Client: A phenylalanine in one of my target's loops nestles against my nanobody's CDR3. The target is a DUF1436 family protein from an unclassified Paenibacillus.

Target sequence: MNFDFKDVTVYVDKSNDLFFVPHGIWTVHKVTAEVNNIVELRHPYNTEELQSVIEESFKRCYSQEVDNDFPKVTAIEKHLKIKGYKKAIKNKKVVNLHWDEEGYQVTPTTYSDKKGYVHQEGNTFFLGKELNESSLAEALLKAIRLSEN

Starting nanobody: QVQLQESGGGLVAAGGSLRLSCAASGNTDNIFFTGWYRQAPGKERELVASILFNGFPIYADSVKGRFTISRDNAKNTVYLAMASLKPEDTAVYYCAAGDADGDLTSIVYPEDIDYWGQGTQVTVSS

Predicted starting complex, target first:
Amino acid sequence: MNFDFKDVTVYVDKSNDLFFVPHGIWTVHKVTAEVNNIVELRHPYNTEELQSVIEESFKRCYSQEVDNDFPKVTAIEKHLKIKGYKKAIKNKKVVNLHWDEEGYQVTPTTYSDKKGYVHQEGNTFFLGKELNESSLAEALLKAIRLSEN
Amino acid sequence: QVQLQESGGGLVAAGGSLRLSCAASGNTDNIFFTGWYRQAPGKERELVASILFNGFPIYADSVKGRFTISRDNAKNTVYLAMASLKPEDTAVYYCAAGDADGDLTSIVYPEDIDYWGQGTQVTVSS
Repeated sequence: MNFDFKDVTVYVDKSNDLFFVPHGIWTVHKVTAEVNNIVELRHPYNTEELQSVIEESFKRCYSQEVDNDFPKVTAIEKHLKIKGYKKAIKNKKVVNLHWDEEGYQVTPTTYSDKKGYVHQEGNTFFLGKELNESSLAEALLKAIRLSEN
Repeated sequence: QVQLQESGGGLVAAGGSLRLSCAASGNTDNIFFTGWYRQAPGKERELVASILFNGFPIYADSVKGRFTISRDNAKNTVYLAMASLKPEDTAVYYCAAGDADGDLTSIVYPEDIDYWGQGTQVTVSS
């Protein structure tokens, strides 16, 4: 299975707990979308723990094809056992993690009630292909500070 | 009541690029996703790409890596940037939107989608 891109949506609640939602393939409809294979990391955490969880979340991207019909609810609703998307995301920030042929990218977002989470494209952190042990964790922490809920 | 207006279609040579725009107006407060669908002659309408309230896109496998969906908050507009176009991409492209009270399956089942634009023709010559 070849993947040209990997994407992870990171939800951050007001306690700074993190919910990493990897993206995968839904084979019935041949689409790439989030899958219910969330990695959770509860605050407090150090840079090493954060880096490890980020790497695990990228590893989960396309690790298994989802051979079911497309889901009725988002992965975050299902994981938190909260009915209603807007209720599930209340007081949460989003950061997008991306990997492609040019390397890793981390993009903060701005929330608005009308538009949801809008990527702050001008504030994207470009990390290249080669990472040290903490590069993704440091970028994610910076992106969380830039994100608005 | 949501109104969707597509623009940017046209004729382009294979390997070329186009950018489609979908402007939304009316009561847009409950829109959960906005997406692009296409229908080639004699074929069923199919998902091309969709952008969700969480800002993240969904792509059909056939366009992944060639097409990019994005959103402009200030103008209530969703874009589809199409690159490396092939004759197989020839179709009428429709903008569609669904609200937050529907379930996510409508993204992949066009018959369940609430709001549609009029469509814009994209023709890719060999």

Consultant: That is target F70, numbering each chain sequentially. Nearby, the binder's CDR2 reaches target Y85 and Y117. All structures and binding effects here are computed, with no experimental test.

Client: Does the binder mutation L104I, in CDR3, tend to improve or spoil binding?

Consultant: It is predicted to spoil it, so the starting design remains the current lead. Isoleucine keeps leucine's contacts along the target's F70 to T74 loop and adds P71, so contacts don't explain the drop. Branching beside the backbone may fit poorly.

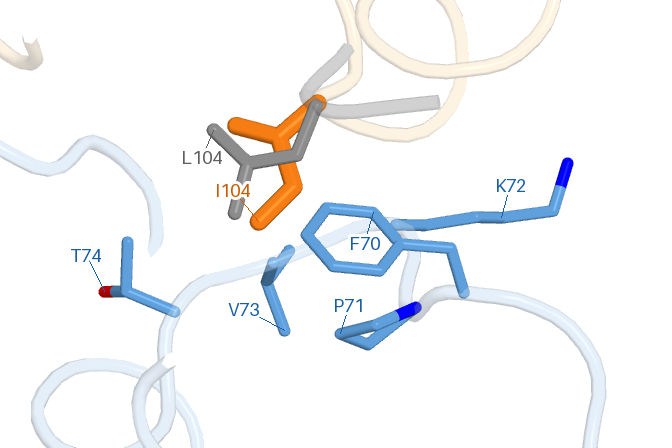
L104I beside target F70 to T74, with the old side chain gray, the new one orange and target residues blue. Throughout, dashed lines are the polar contacts of just the one model drawn; only those that persist from model to model count as bonds in the text.

Client: How should L104Y with T105S rank against the current lead?

Consultant: Above it in predicted binding, and both carry forward. Tyrosine retains leucine's loop contacts and also reaches target P71 and E34. Serine gives up threonine's packing on target K72 but forms a backbone hydrogen bond with P71. Broader coverage plausibly helps, though neither mutation can take sole credit.

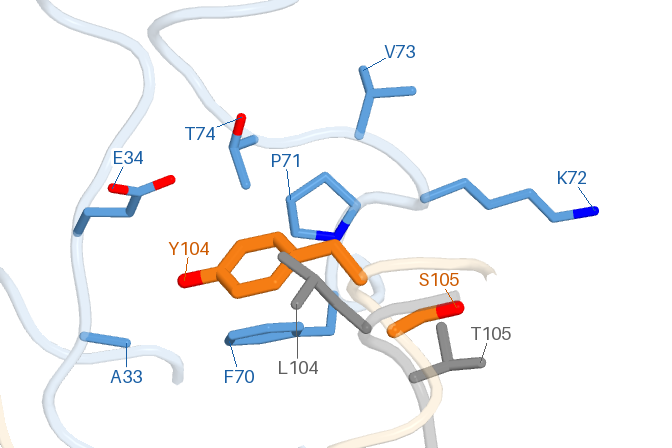
L104Y and T105S near target E34 and F70 to T74.

Client: Would I31L in CDR1, with F56S and P57R in CDR2, compromise the hold?

Consultant: Unlikely; the modelled hold tightens, making this the current lead. Position 31 has no steady contact either way. F56 packs on target D7 and H23, whereas serine hydrogen-bonds to H23 and E34. Arginine, replacing an unengaged proline, hydrogen-bonds to target H119 and forms a salt bridge with E121. Polar partners seem to suit this polar patch.

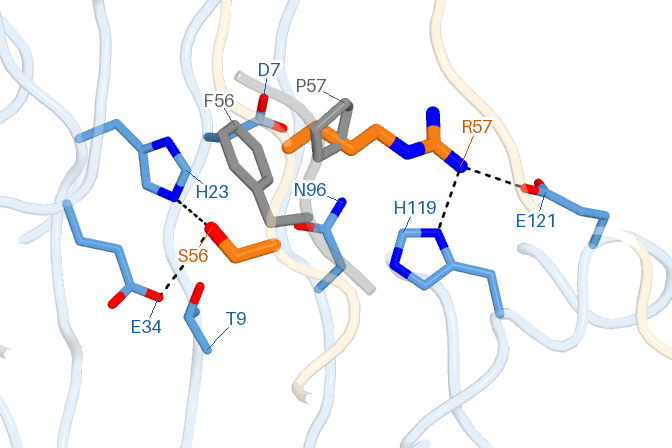
F56S and P57R near target D7, H23, E34, H119 and E121.

Client: Does L52E in CDR2 favour binding or disfavour it?

Consultant: Neither, the predictions suggest, so leucine stays. It only grazes target Y85, leaving little to lose. Glutamate sits near the like-charged target E34, apparently without a net penalty.

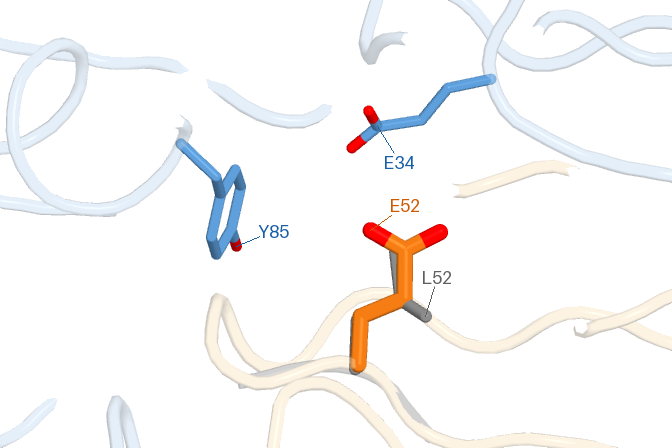
L52E near target E34 and Y85.

Client: True or false: the Y59W design binds less tightly than the current lead.

Consultant: False; computed binding is roughly equal, and tyrosine stays. Both rings at this CDR2 position pack on target F5, and the backbone hydrogen bond with T32 persists. The larger ring adds no new partner.

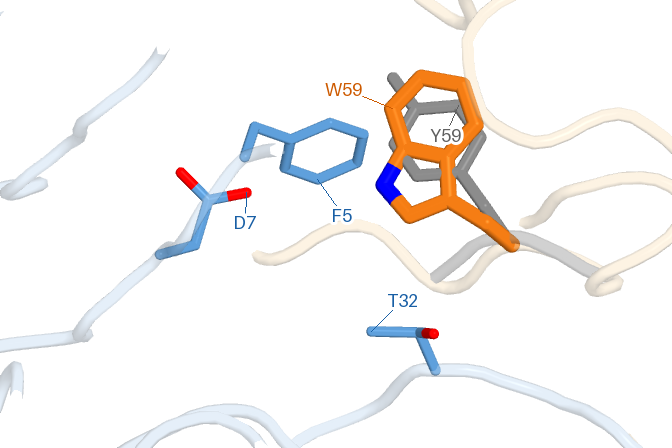
Y59W near target F5 and T32.

Client: Does Y104M with S105Q bind more tightly or more loosely?

Consultant: Neither; it is expected to bind about as well, and isn't adopted. Methionine reproduces tyrosine's loop contacts, suggesting a ring is optional. Glutamine retains serine's contacts and adds hydrogen bonds to target D69 and the F70 backbone. Losses elsewhere, including binder N54 against target Y85, may offset these.

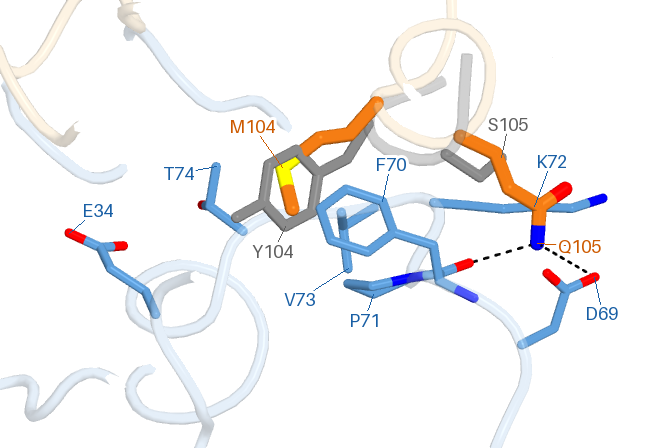
Y104M and S105Q beside target D69 to T74.

Client: Does Y109G in CDR3 improve or spoil binding?

Consultant: It spoils predicted binding badly, so tyrosine stays. Y109 packs against and hydrogen-bonds to target H29 and D69, while glycine makes no lasting contact. That side chain probably anchors this edge of the interface.

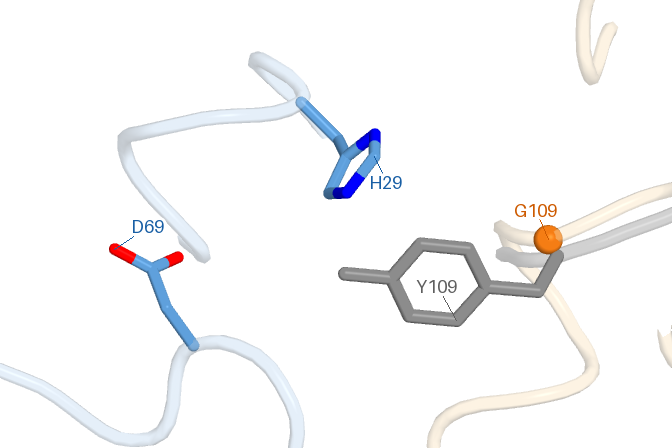
Y109G near target H29 and D69.

Client: Where does S56T with Y104E and Y109F rank?

Consultant: Far below the current lead in the predictions, with no reliable placement on the target, so new contacts are unknown. Threonine adds bulk where serine bonds to target H23 and E34, glutamate brings charge to a packing position, and phenylalanine lacks tyrosine's hydrogen-bonding hydroxyl. Any could contribute.

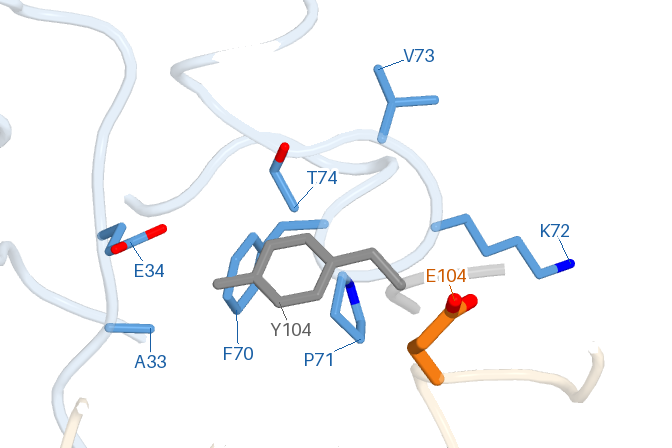
Y104E, with target E34 and F70 to T74.

Client: Would S105F compromise the hold?

Consultant: Yes, the model has it weakening, so serine stays. Phenylalanine keeps the backbone bond with target P71 and packing on K72, and adds packing on P71. However, binder Y104 loses its packing on K72, so the rigid ring may disturb its neighbour.

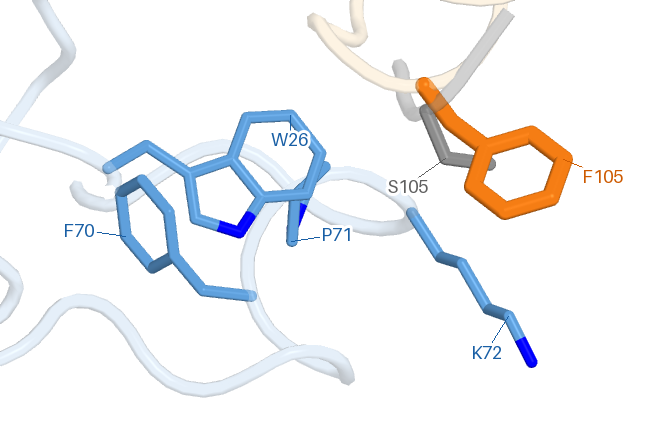
S105F near target F70, P71 and K72.

Client: Do F53I, Y59P and S105G together favour binding?

Consultant: They strongly disfavour it in the model, and none is kept. In CDR2, isoleucine loses phenylalanine's contacts with target I89, Y111 and K115. Proline, lacking a backbone NH, loses the bond with target T32, and glycine lets go of P71 and K72. The whole binder shifts, so blame is hard to assign.

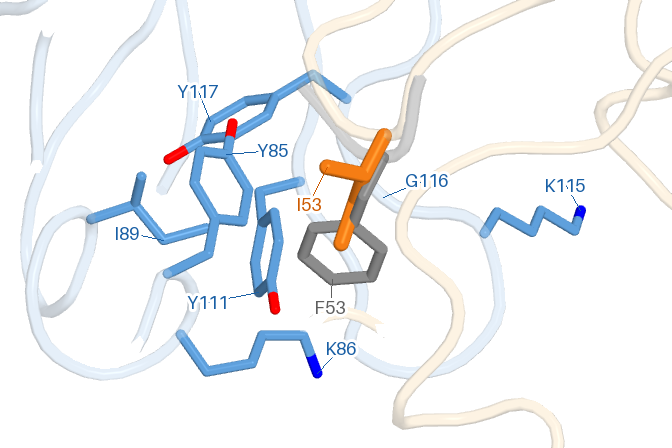
F53I among target Y85, K86, I89, Y111 and K115 to Y117.

Client: True or false: R57L binds less tightly than the current lead.

Consultant: True, as predicted, so arginine stays. Leucine merely brushes target H23 and T32, forfeiting the hydrogen bond to H119 and the salt bridge with E121. Arginine's reach and charge appear to matter.

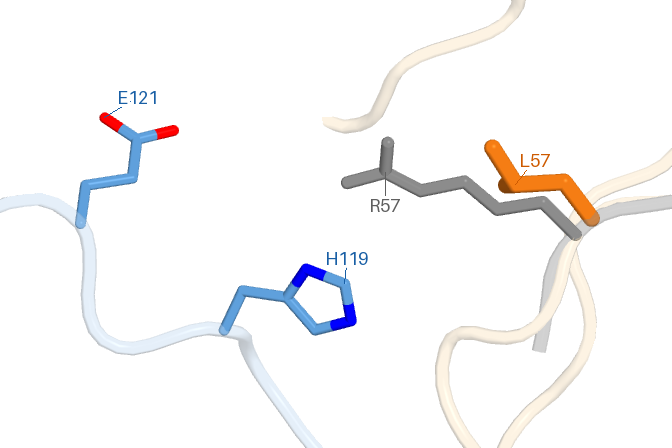
R57L near target H119 and E121.

Client: Is F53M with V108H a tighter or looser binder?

Consultant: Much looser by prediction, and neither is kept. Methionine still packs on target Y85 and K86 but loses I89, Y111, K115 and G116. Histidine in CDR3 keeps target F70 while trading valine's H29 contact for V31. An underfilled pocket at 53 is a plausible cause, though not isolated.

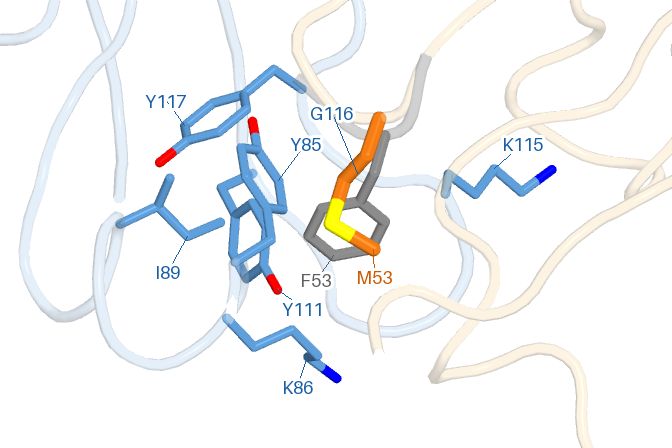
F53M among target Y85, K86, I89, Y111 and K115 to Y117.

Client: Do N54F, V108F and Y109K together improve or spoil binding?

Consultant: They spoil computed binding severely, and the design finds no dependable pose. The lead's N54, in CDR2, hydrogen-bonds to target Y11, E34 and Y85, which a phenylalanine side chain cannot do. Added bulk at 54 or 108 might crowd the interface, and lysine removes the ring lying against target H29 and D69. These causes can't be separated.

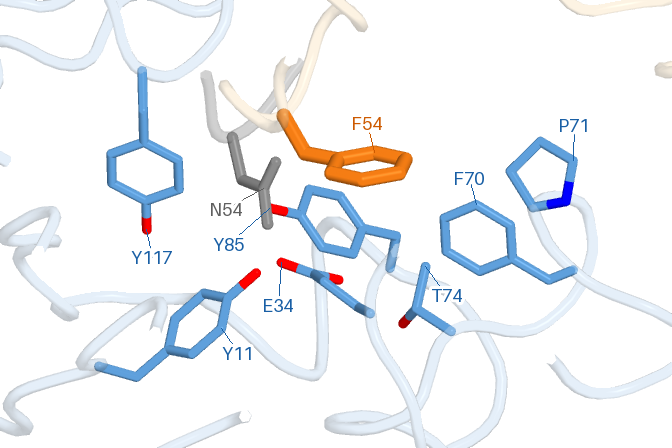
N54F, with target Y11, E34 and Y85.

Client: How does N54G rank?

Consultant: Higher in predicted binding, so it becomes the current lead. Glycine surrenders asparagine's side-chain bonds and packing, keeping only the backbone bond to target Y85. Binder L52 now packs on Y85 and K64 engages target T32, though some other contacts fade. Perhaps glycine relieves crowding or backbone strain, letting CDR2 settle.

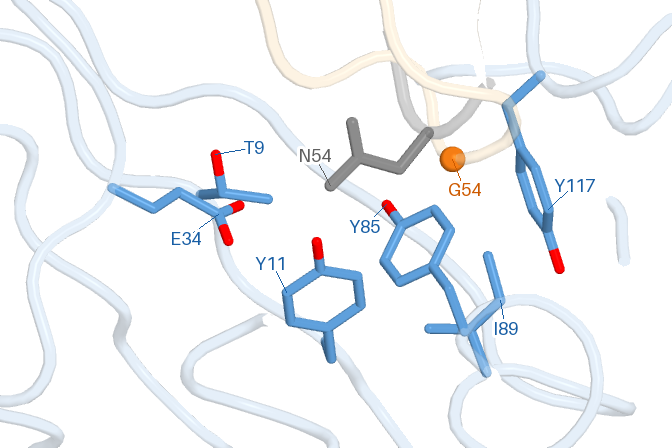
N54G near target Y11, E34 and Y85.

Client: Would the neighbouring G55S compromise the hold?

Consultant: Yes, the expected loss is large, so glycine stays. G55 lightly touches target Y85, Y117 and H119. Serine packs on Y117, while binder F53 stops doing so. Even a small side chain may intrude here, or the turn may need glycine's backbone freedom.

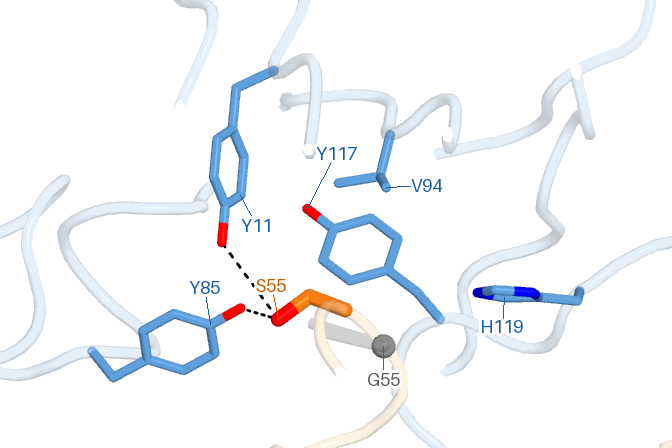
G55S near target Y85, Y117 and H119.

Client: Does F53I with Y104N favour binding or disfavour it?

Consultant: It heavily disfavours predicted binding, and neither is kept. Isoleucine loses packing on target K86, Y111 and Y117. Asparagine hydrogen-bonds to the target's P71 backbone but packs only on K72, and tyrosine's backbone bond with K72 disappears. Both positions lose coverage, so either could be responsible.

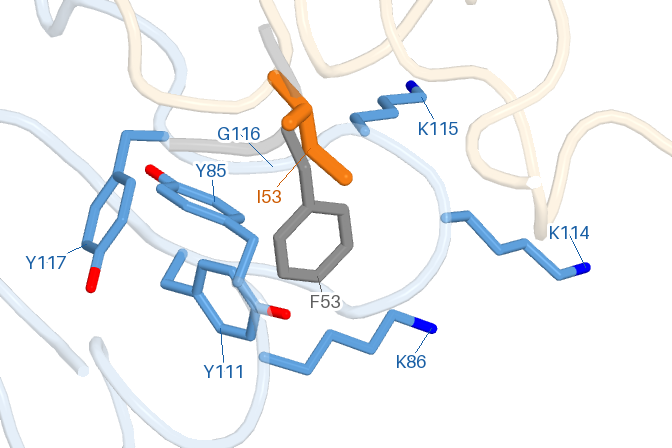
F53I among target Y85, K86, Y111 and Y117.

Client: Which design is best overall?

Consultant: The one carrying I31L, N54G, F56S, P57R, L104Y and T105S. Its predicted binding is far better than the start's, with a confidently modelled interface.

Final nanobody: QVQLQESGGGLVAAGGSLRLSCAASGNTDNLFFTGWYRQAPGKERELVASILFGGSRIYADSVKGRFTISRDNAKNTVYLAMASLKPEDTAVYYCAAGDADGDYSSIVYPEDIDYWGQGTQVTVSS

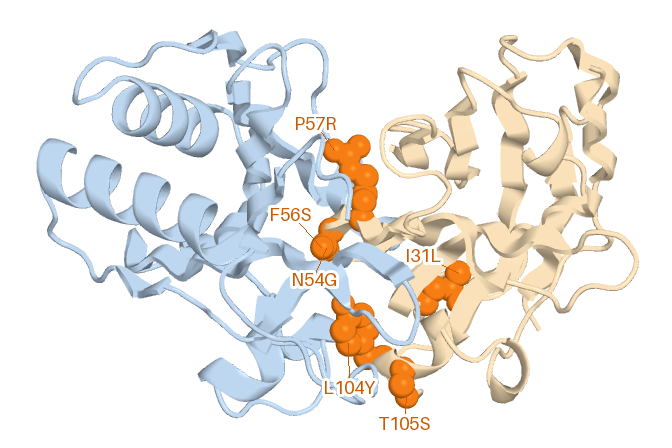
The final complex, with the target pale blue, the binder pale orange and side chains differing from the start as orange spheres.

Client: What does this target want from a binder?

Consultant: In CDR2, the predictions favour phenylalanine at 53, among target Y85, K86, Y111 and Y117, although its replacements all come with other mutations. They favour glycines at 54 and 55, a small polar residue at 56 facing target H23 and E34, and arginine at 57 reaching E121. Binder 59 pairs its backbone with target T32 and accepts tyrosine or tryptophan.

In CDR3, they favour a large, uncharged side chain such as tyrosine at 104 along the target's F70 to T74 loop, serine at 105, and tyrosine at 109 against target H29. Methionine and glutamine together are tolerated at 104 and 105.

They argue against serine at 55, leucine at 57, isoleucine at 104, phenylalanine at 105 and glycine at 109. Extra contacts alone are a poor guide here, since a side chain can gain them while predicted binding falls.